# Editing a minibinder against a DUF7674 protein

The target is a DUF7674 domain-containing protein from Pirellulaceae.

Target sequence: MTFRTAFLDWARDAFPELEVEFLGASAENRLYSAFLAFRNHTQVAIDNQDSRRVEELFGMADRVLVCSYPEMRSLFHVVYVEDLKFHDERTKRSWALKLLSPSLRLERERSLPGLPCDET

Starting binder: MSREERERLFEEVERAWERVRGGSKQERGRFLLKAHYRLIYNGVTKEQVREYFGRVDPELYRFAIAFARRRAERSPLFRRWLA

Predicted structure:
């Protein structure tokens, strides 16, 4: 069993909306939907000040960073890591920055593989 | 995905491009990667991209194809999408 399959199984149990979205979808299409649901649920937990839920979700996010093959990690970066919001004048979100694992903290700063990093 | 949903997605991609068009190569590359993932994982084909952006924003289309070709050198996902 691959980590991708294990993650998709976990996500289907954790995020009920995925039951319908996974019908008829390829494994690749499921992965995008699963990462999007994962980000949305994490953002709601941040917005709701649910520190225990955020810790649990960041724990799985850390597993994704460690266990994903390169393209899966790249997708996770752009769908989950990049799009999580920690700043909003109306909503206290910055408290969640303290719960980022070292790996997640570094990933937020990392340049993506295959992007032009050498400037002329 | 319906034609209507696809065209709305294309419009969203175009708006996001306008925000980074004048930016650094790194900012544009990050945008292109994210946009391609969004298109590919929603089942949008390169032919549909060509049909829309080839007409609406030919410069973006050229950047998108060049990006995808470079990515395909190391990415089976992009290689399949371009095939």
């Amino acid at each position: 069993m691959t980590f991708r399959t294990a993650f998709l199984d976990w996500a289907r149990d954790a995020f009920p909306e995925l039951e319908v979205e996974f019908l008829g979808a390829s494994a690749e299409n499921r992965l995008y939907s699963a990462f999007l649901a994962f980000r949305n649920h994490t953002q709601v937990a941040i917005d709701n000040q649910d520190s225990r839920r955020v810790e649990e979700l960041f724990g799985m996010a850390d597993r994704v960073l460690v266990c994903s093959y390169p393209e899966m990690r790249s997708l996770f970066h752009v769908v989950y890591v990049e799009d999580l919001k920690f700043h909003d004048e109306r909503t206290k979100r910055s408290w969640a920055l303290k719960l980022l694992s070292p790996s997640l903290r570094l990933e937020r700063e990392r340049s993506l593989p295959g992007l032009p990093c050498d400037e002329t | 995905m319906s034609r209507e949903e696809r065209e709305r997605l294309f419009e969203e991609v175009e708006r996001a491009w306008e925000r980074v068009r004048g930016g650094s190569k790194q900012e544009r590359g990050r945008f292109l990667l994210k946009a391609h993932y969004r298109l590919i994982y929603n089942g949008v084909t390169k032919e549909q991209v060509r049909e829309y952006f080839g007409r609406v924003d030919p410069e973006l289309y050229r950047f998108a194809i060049a990006f995808a070709r470079r990515r395909a050198e190391r990415s089976p996902l992009f290689r399949r999408w371009l095939a």

All structures and binding outcomes here are computed rather than measured, so they may be mistaken.

## Helix 1 and the start of helix 2

Problem 1. Binder F10, in helix 1, has no steady contact with the target. Suppose someone changes F to L at position 10. Would that be an upgrade for predicted binding?

Solution. No, more of a wash. L10 makes no steady contact either, and probably fills a similar hydrophobic role. The starting binder remains the best design so far.

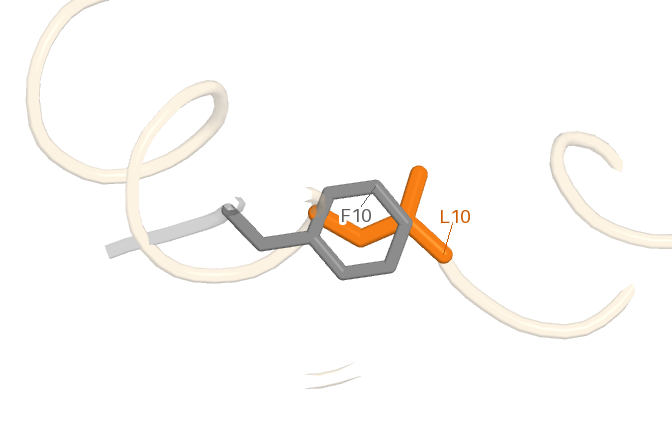
F to L at position 10, with the old side chain gray and the new one orange; target residues, blue in close-ups, are too distant to appear. Throughout, dashed lines are the polar contacts of just the one model drawn; the text counts only contacts that most of the models share.

Problem 2. In helix 2, binder Q26 grazes target C117, and binder R30 grazes target E82, L112 and L115. Do Q to W at position 26 and R to N at position 30 render the binder less effective?

Solution. Yes, far less effective in the prediction, which finds no reliable placement for it. The bulky tryptophan may fit poorly, or the lost positive charge near target E82 may matter.

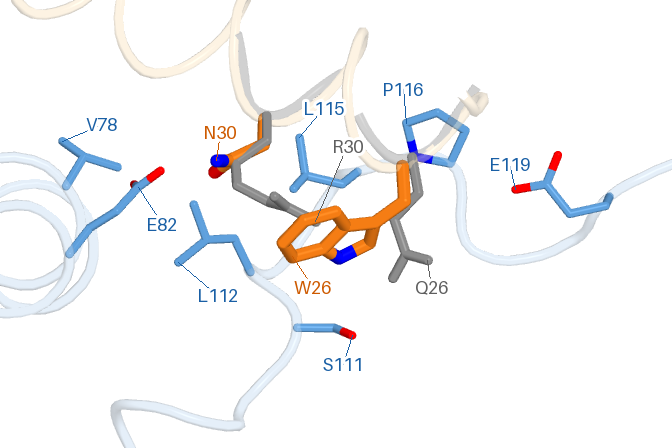
Q to W at position 26 and R to N at position 30, overlaid on the earlier pose near target E82, L112 and L115.

## Around target E71 and P113

Problem 3. Binder R71, in helix 4, forms a salt bridge with target E71 and a hydrogen bond to target S74. Binder I40 (helix 2) and R74 (helix 4) lack steady contacts. Is binding enhanced by I to P at position 40, R to S at position 71 and R to T at position 74?

Solution. No, predicted binding is greatly diminished, with no dependable pose. Serine cannot form the salt bridge, and proline tends to break helices, so either could be responsible.

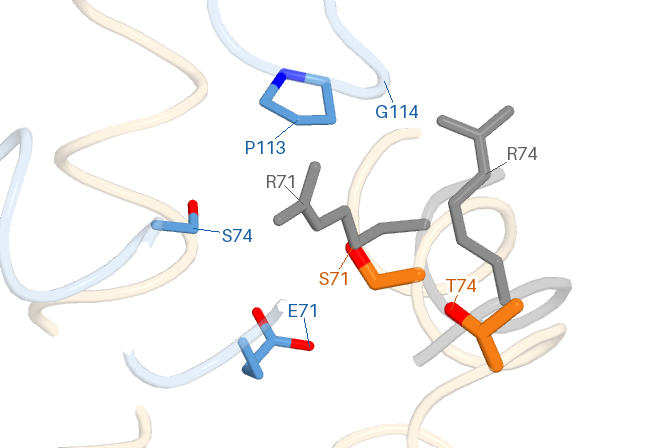
R to S at position 71 and R to T at position 74, overlaid on the earlier pose near target E71, S74 and P113.

Problem 4. Binder Y41, in helix 2, rests against target E28, Y32 and L75. Binder R71 holds target E71 and S74, while binder R80, in helix 5, pairs with target E28. Suppose we change Y to R at position 41, R to M at position 71 and R to Y at position 80. Is that an upgrade?

Solution. No, a large predicted downgrade, leaving the binder's placement uncertain. The step removes an aromatic packing surface and the charges behind both salt bridges, and their costs cannot be separated.

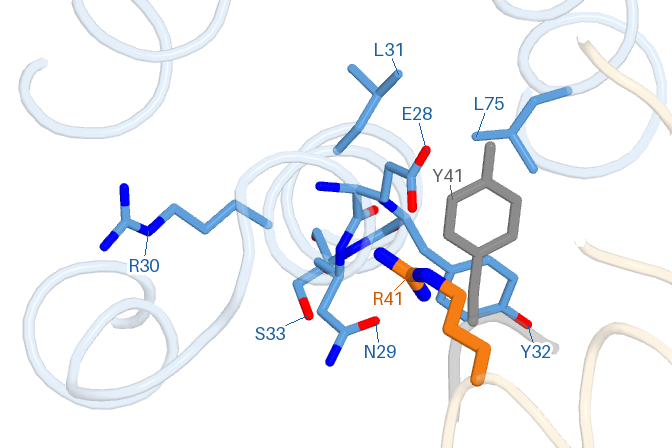
Y to R at position 41, overlaid on the earlier pose near target E28, Y32 and L75.

Problem 5. Binder R74, in helix 4, has no steady partner on the target. Does R to I at position 74 make the binder less effective?

Solution. No, it is predicted to be more effective, and the edit is carried forward. I74 brushes target P113 and G114. A compact hydrophobic side chain plausibly suits this uncharged stretch of loop better than arginine does.

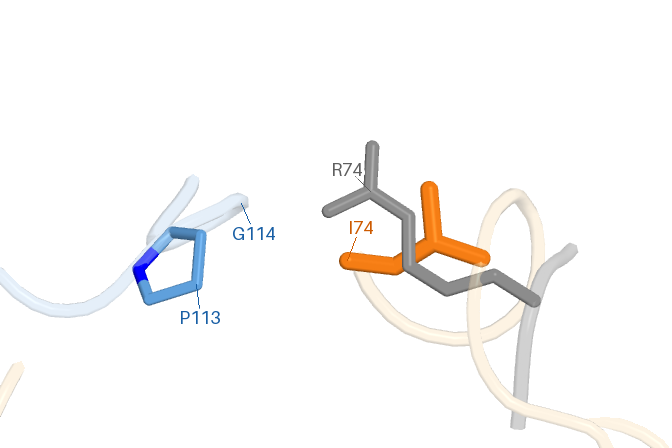
R to I at position 74, beside target P113 and G114.

Problem 6. Binder N42 (helix 2) grazes target N29, and binder L77 (helix 5) leans on target E71. Binder R71 now bonds to the backbone of target P113 as well as to target E71 and S74. Is binding enhanced by N to D at position 42, R to K at position 71 and L to H at position 77?

Solution. No, modelled binding falls sharply, and no clear pose emerges. Lysine keeps the charge but may be unable to bridge several partners as arginine's forked tip does. The other edits could also contribute.

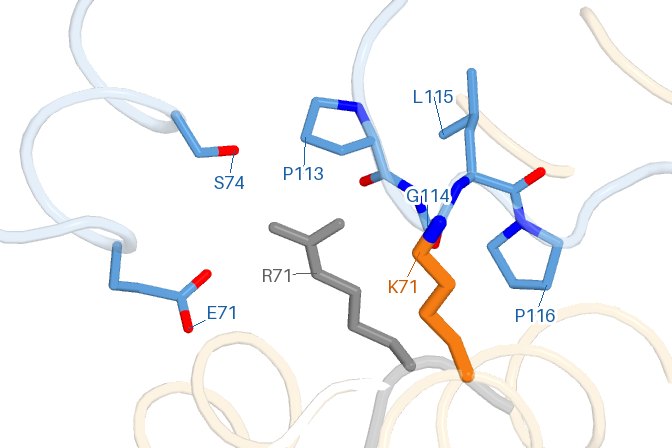
R to K at position 71, overlaid on the earlier pose near target E71, S74 and P113.

## Along helix 2 and its neighbors

Problem 7. In helix 2, binder K34 lies against target V78 and forms a salt bridge with target D83, while binder G29 skims target L115 and C117. Binder A66, in helix 4, skims target T120. Would G to M at position 29, K to Y at position 34 and A to S at position 66 be an upgrade?

Solution. No, a steep predicted downgrade, without a trustworthy pose. Tyrosine gives up the salt bridge, and methionine may crowd a spot where glycine needs little room.

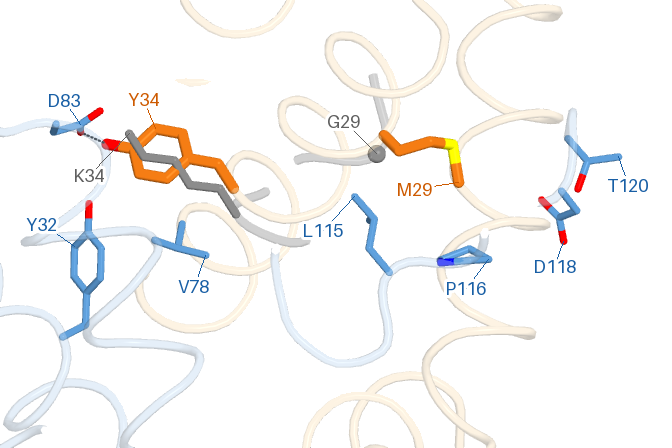
K to Y at position 34 and G to M at position 29, with target V78, D83 and L115.

Problem 8. Binder Y41 covers target E28, Y32 and L75, and binder R71 links target E71, S74 and P113. Do Y to T at position 41 and R to L at position 71 render the binder less effective?

Solution. Yes, far less by prediction, and it cannot be placed reliably. Threonine is probably too small to replace the ring, and leucine's side chain cannot make arginine's polar bonds.

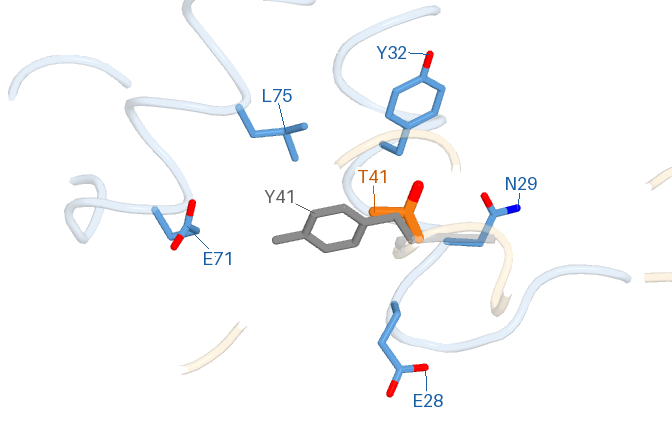
Y to T at position 41, overlaid on the earlier pose near target E28, Y32 and L75.

Problem 9. Binder E27 (helix 2), A64 and E73 (both helix 4) make no steady target contacts. Is binding enhanced by E to A at position 27, A to S at position 64 and E to R at position 73?

Solution. Yes, predicted binding is enhanced, and all three edits join the best design so far. None gains a steady contact, and binder L33 loses its packing against target L115, so contacts do not explain the gain. A more positive binder might suit this acidic site.

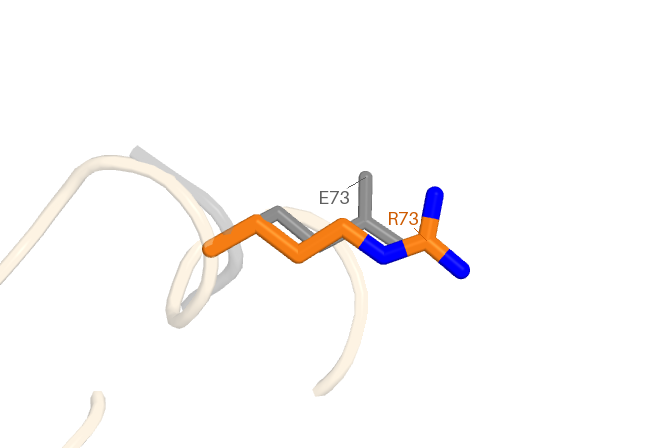
E to R at position 73, with no target residue near enough to draw.

Problem 10. In helix 2, binder Y37 hydrogen-bonds to target E71 and S74, nestling against them and target L75 and V78. Binder R38 lies on target Y32. Suppose we change Y to L at position 37 and R to Y at position 38. Is that an upgrade?

Solution. No, a large computed downgrade, with no settled pose. Leucine lacks the ring and hydroxyl that seem to suit this partly polar, partly hydrophobic patch, though the neighboring edit may share the blame.

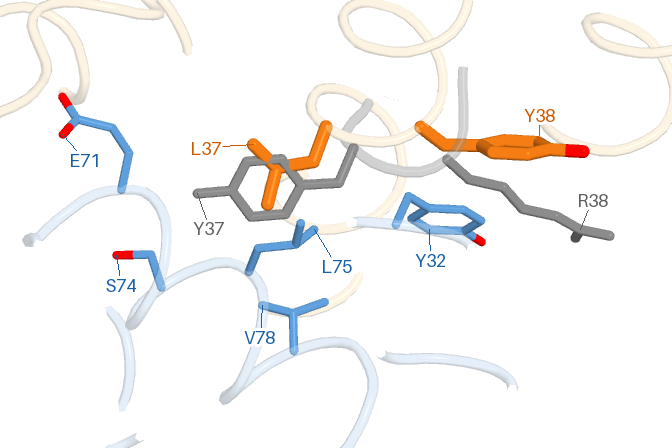
Y to L at position 37 and R to Y at position 38, with target Y32, E71, S74 and V78.

Problem 11. Binder H36, within helix 2, has no steady target contact. Does H to G at position 36 make the binder less effective?

Solution. Yes, it is predicted to be less effective. G36 has no steady contact either. Glycine's flexibility may loosen the helix that presents binder Y37 and Y41.

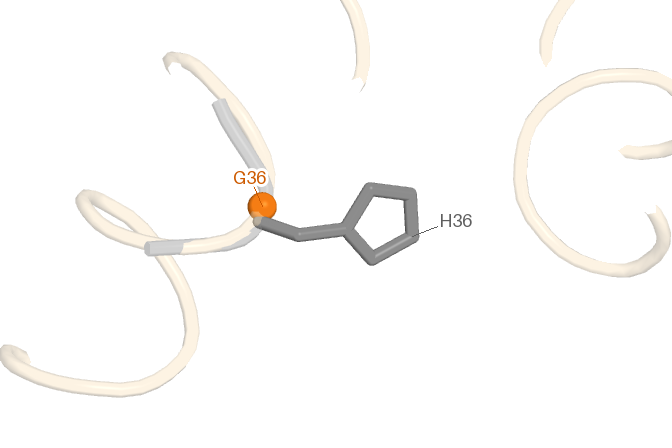
H to G at position 36, with no target residue close enough to show.

Problem 12. Binder I40 lightly touches target N29, and binder Y41 sits against target E28, Y32 and L75. Is binding enhanced by I to S at position 40 and Y to R at position 41?

Solution. No, expected binding is much diminished, and the pose shifts. Binder S40 hydrogen-bonds to target N29, while binder R41 pairs with target E21 and lies against target N29 and Y32. Binder R30 gains packing with target E82. Binder Y37 picks up target E28 and Y32 but loses its packing with target E71 and S74 and its hydrogen bond to the latter. The new contacts apparently cannot repay that displacement.

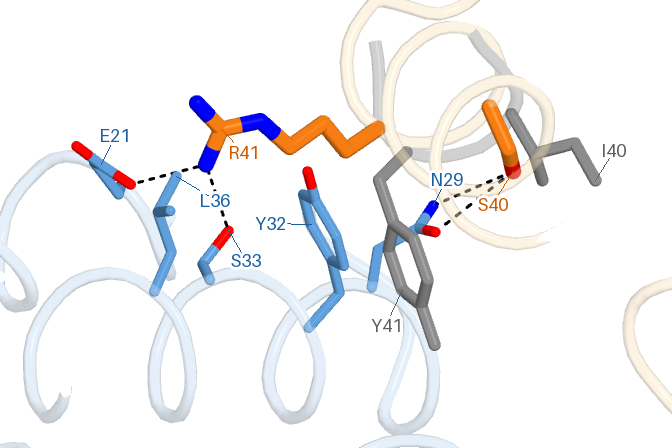
Y to R at position 41 and I to S at position 40, with the old binder overlaid on the new pose near target E21, N29 and Y32.

Problem 13. Binder L33, in helix 2, grazes target S74, V78 and L112, and binder I40 grazes target N29. Would L to W at position 33 and I to Q at position 40 be an upgrade?

Solution. No, a severe predicted downgrade, with the pose unresolved. Tryptophan may be too large for this space, although its effect is not isolated.

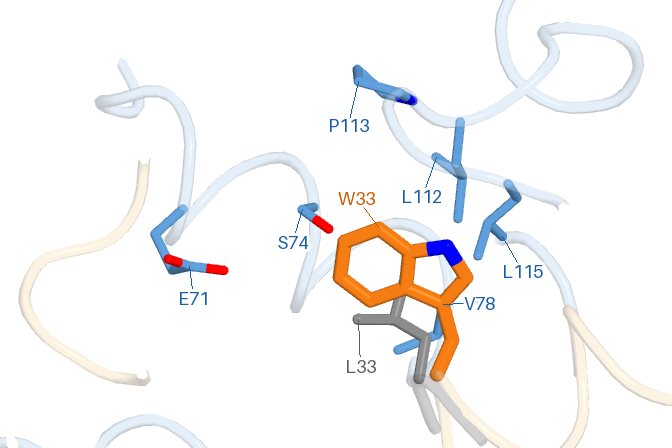
L to W at position 33, overlaid on the earlier pose near target S74, V78 and L112.

## Beside the target's C-terminal loop

Problem 14. Binder F67, in helix 4, presses against target L115 and C117, while binder L33 skims target S74, V78 and L112. Do L to I at position 33 and F to Y at position 67 render the binder less effective?

Solution. Yes, less effective as modelled. Binder I33 fits against target V78 and L112, but binder Y67 only brushes target G114 and L115. The added hydroxyl may disturb a nonpolar contact, or branched isoleucine may suit the helix less well.

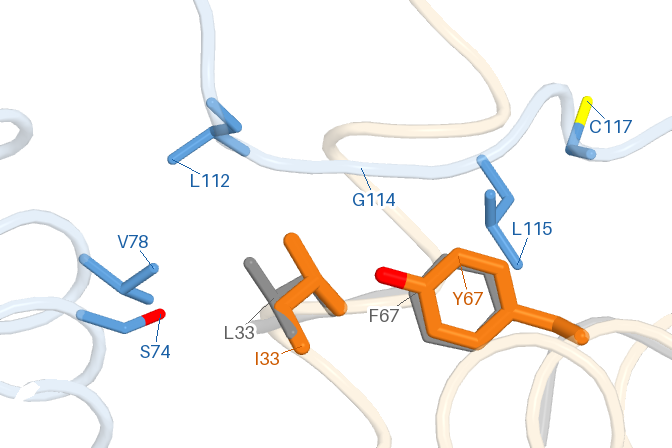
L to I at position 33 and F to Y at position 67, with target V78, L112 and L115.

Problem 15. Binder R28 (helix 2) has no steady contact, binder R71 bonds to target E71, S74 and P113, and binder F78 (helix 5) grazes target E71. Is binding enhanced by R to D at position 28, R to F at position 71 and F to I at position 78?

Solution. No, predicted binding drops greatly, with no convincing placement. Losing the polar bonds of binder R71 is again a likely cause, though the other edits could unsettle the fold.

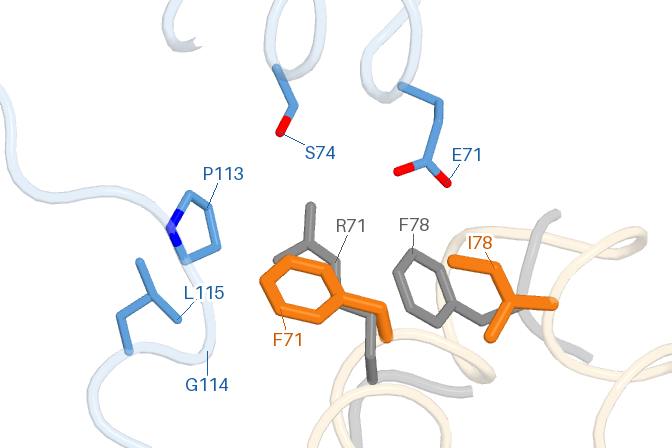
R to F at position 71 and F to I at position 78, overlaid on the earlier pose near target E71, S74 and P113.

Problem 16. Binder S75, in a loop, hydrogen-bonds to target E71, and binder R71 ties together target E71, S74 and P113. Suppose we change R to M at position 71 and S to R at position 75. Is that an upgrade?

Solution. No, a large predicted downgrade. Binder M71 rests on target P116, and binder R75 lies against target E71 without forming a salt bridge. Binder L33 regains target L115, while binder R80 loses its salt bridge with target E28. A nearby arginine seemingly cannot replace the original bonding geometry.

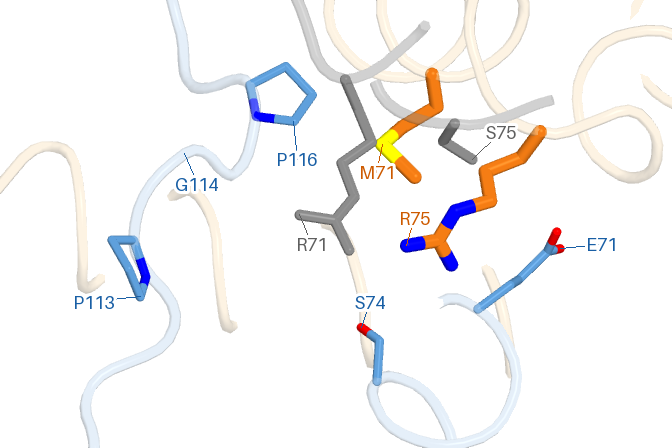
R to M at position 71 and S to R at position 75, with target E71, S74 and P116.

Problem 17. Binder L9, in helix 1, has no steady contact, and binder F63, in helix 4, just reaches target D118. Do L to I at position 9 and F to H at position 63 make the binder less effective?

Solution. No, it is predicted to be more effective and becomes the best design so far. Neither new residue steadily touches the target, but binder L33 regains its packing with target L115, and binder Y41 gains a backbone hydrogen bond with target N29. The benefit may come indirectly, through a small adjustment of the helices.

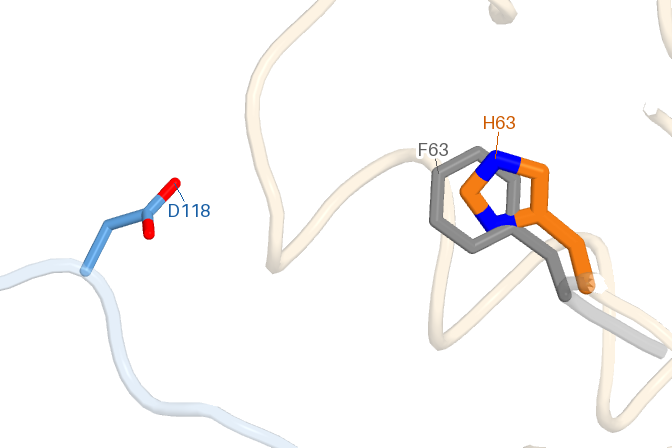
F to H at position 63, with target D118.

Problem 18. Binder Q26 now lies against target D118 and shares a backbone hydrogen bond with it. Is binding enhanced by Q to E at position 26?

Solution. No, predicted binding is essentially unaltered, and the edit is not kept. Binder E26 has no steady contact, perhaps because target D118 repels it, which suggests the lost contact contributes little.

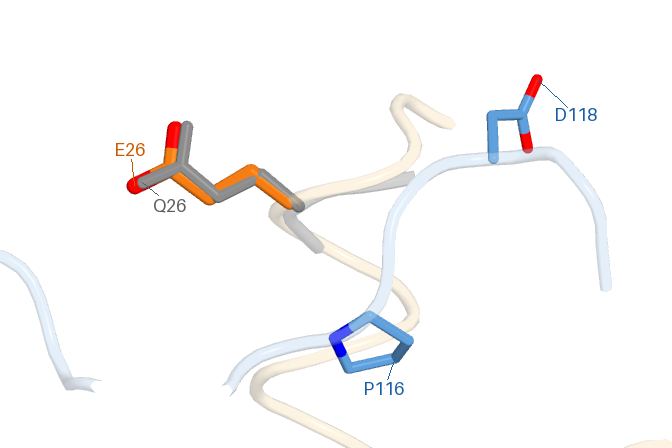
Q to E at position 26, with target P116 and D118.

## The whole interface

The best design overall is: MSREERERIFEEVERAWERVRGGSKQARGRFLLKAHYRLIYNGVTKEQVREYFGRVDPELYRHSIAFARRRARISPLFRRWLA

It carries the edits from steps 5, 9 and 17, giving binder I9, A27, H63, S64, R73 and I74. It is predicted to bind far better than the start, and its interface is modelled with confidence.

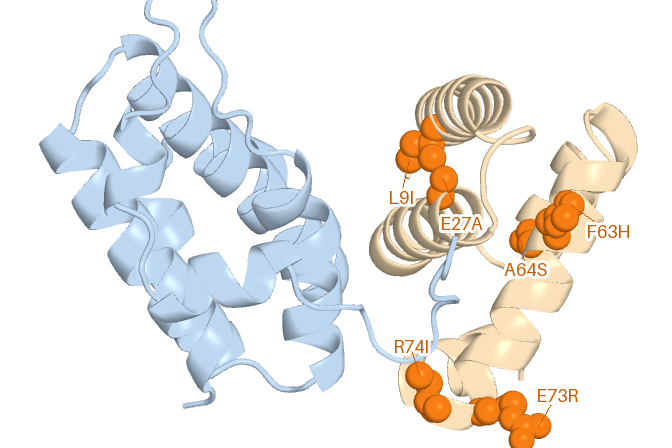
The final complex, with the target pale blue, the binder pale orange and side chains that differ from the start as orange spheres.

The predictions favor a polar network around target E71, with arginine at binder position 71 supported by binder S75 and L77. They also favor tyrosines at positions 37 and 41 against the target's helices, and a positive side chain at 34 facing target D83. Every step replacing one of these residues fares far worse, although each includes other edits.

Along the target's loop, the predictions favor nonpolar side chains: leucine at binder position 33 and phenylalanine at 67 against target L115, and isoleucine at 74 against target P113, the only gain traced to a single edit. They argue against glycine at position 36 and, less certainly, against proline within helix 2, bulky residues at 29 or 33, and moving the arginine from 71 to 75.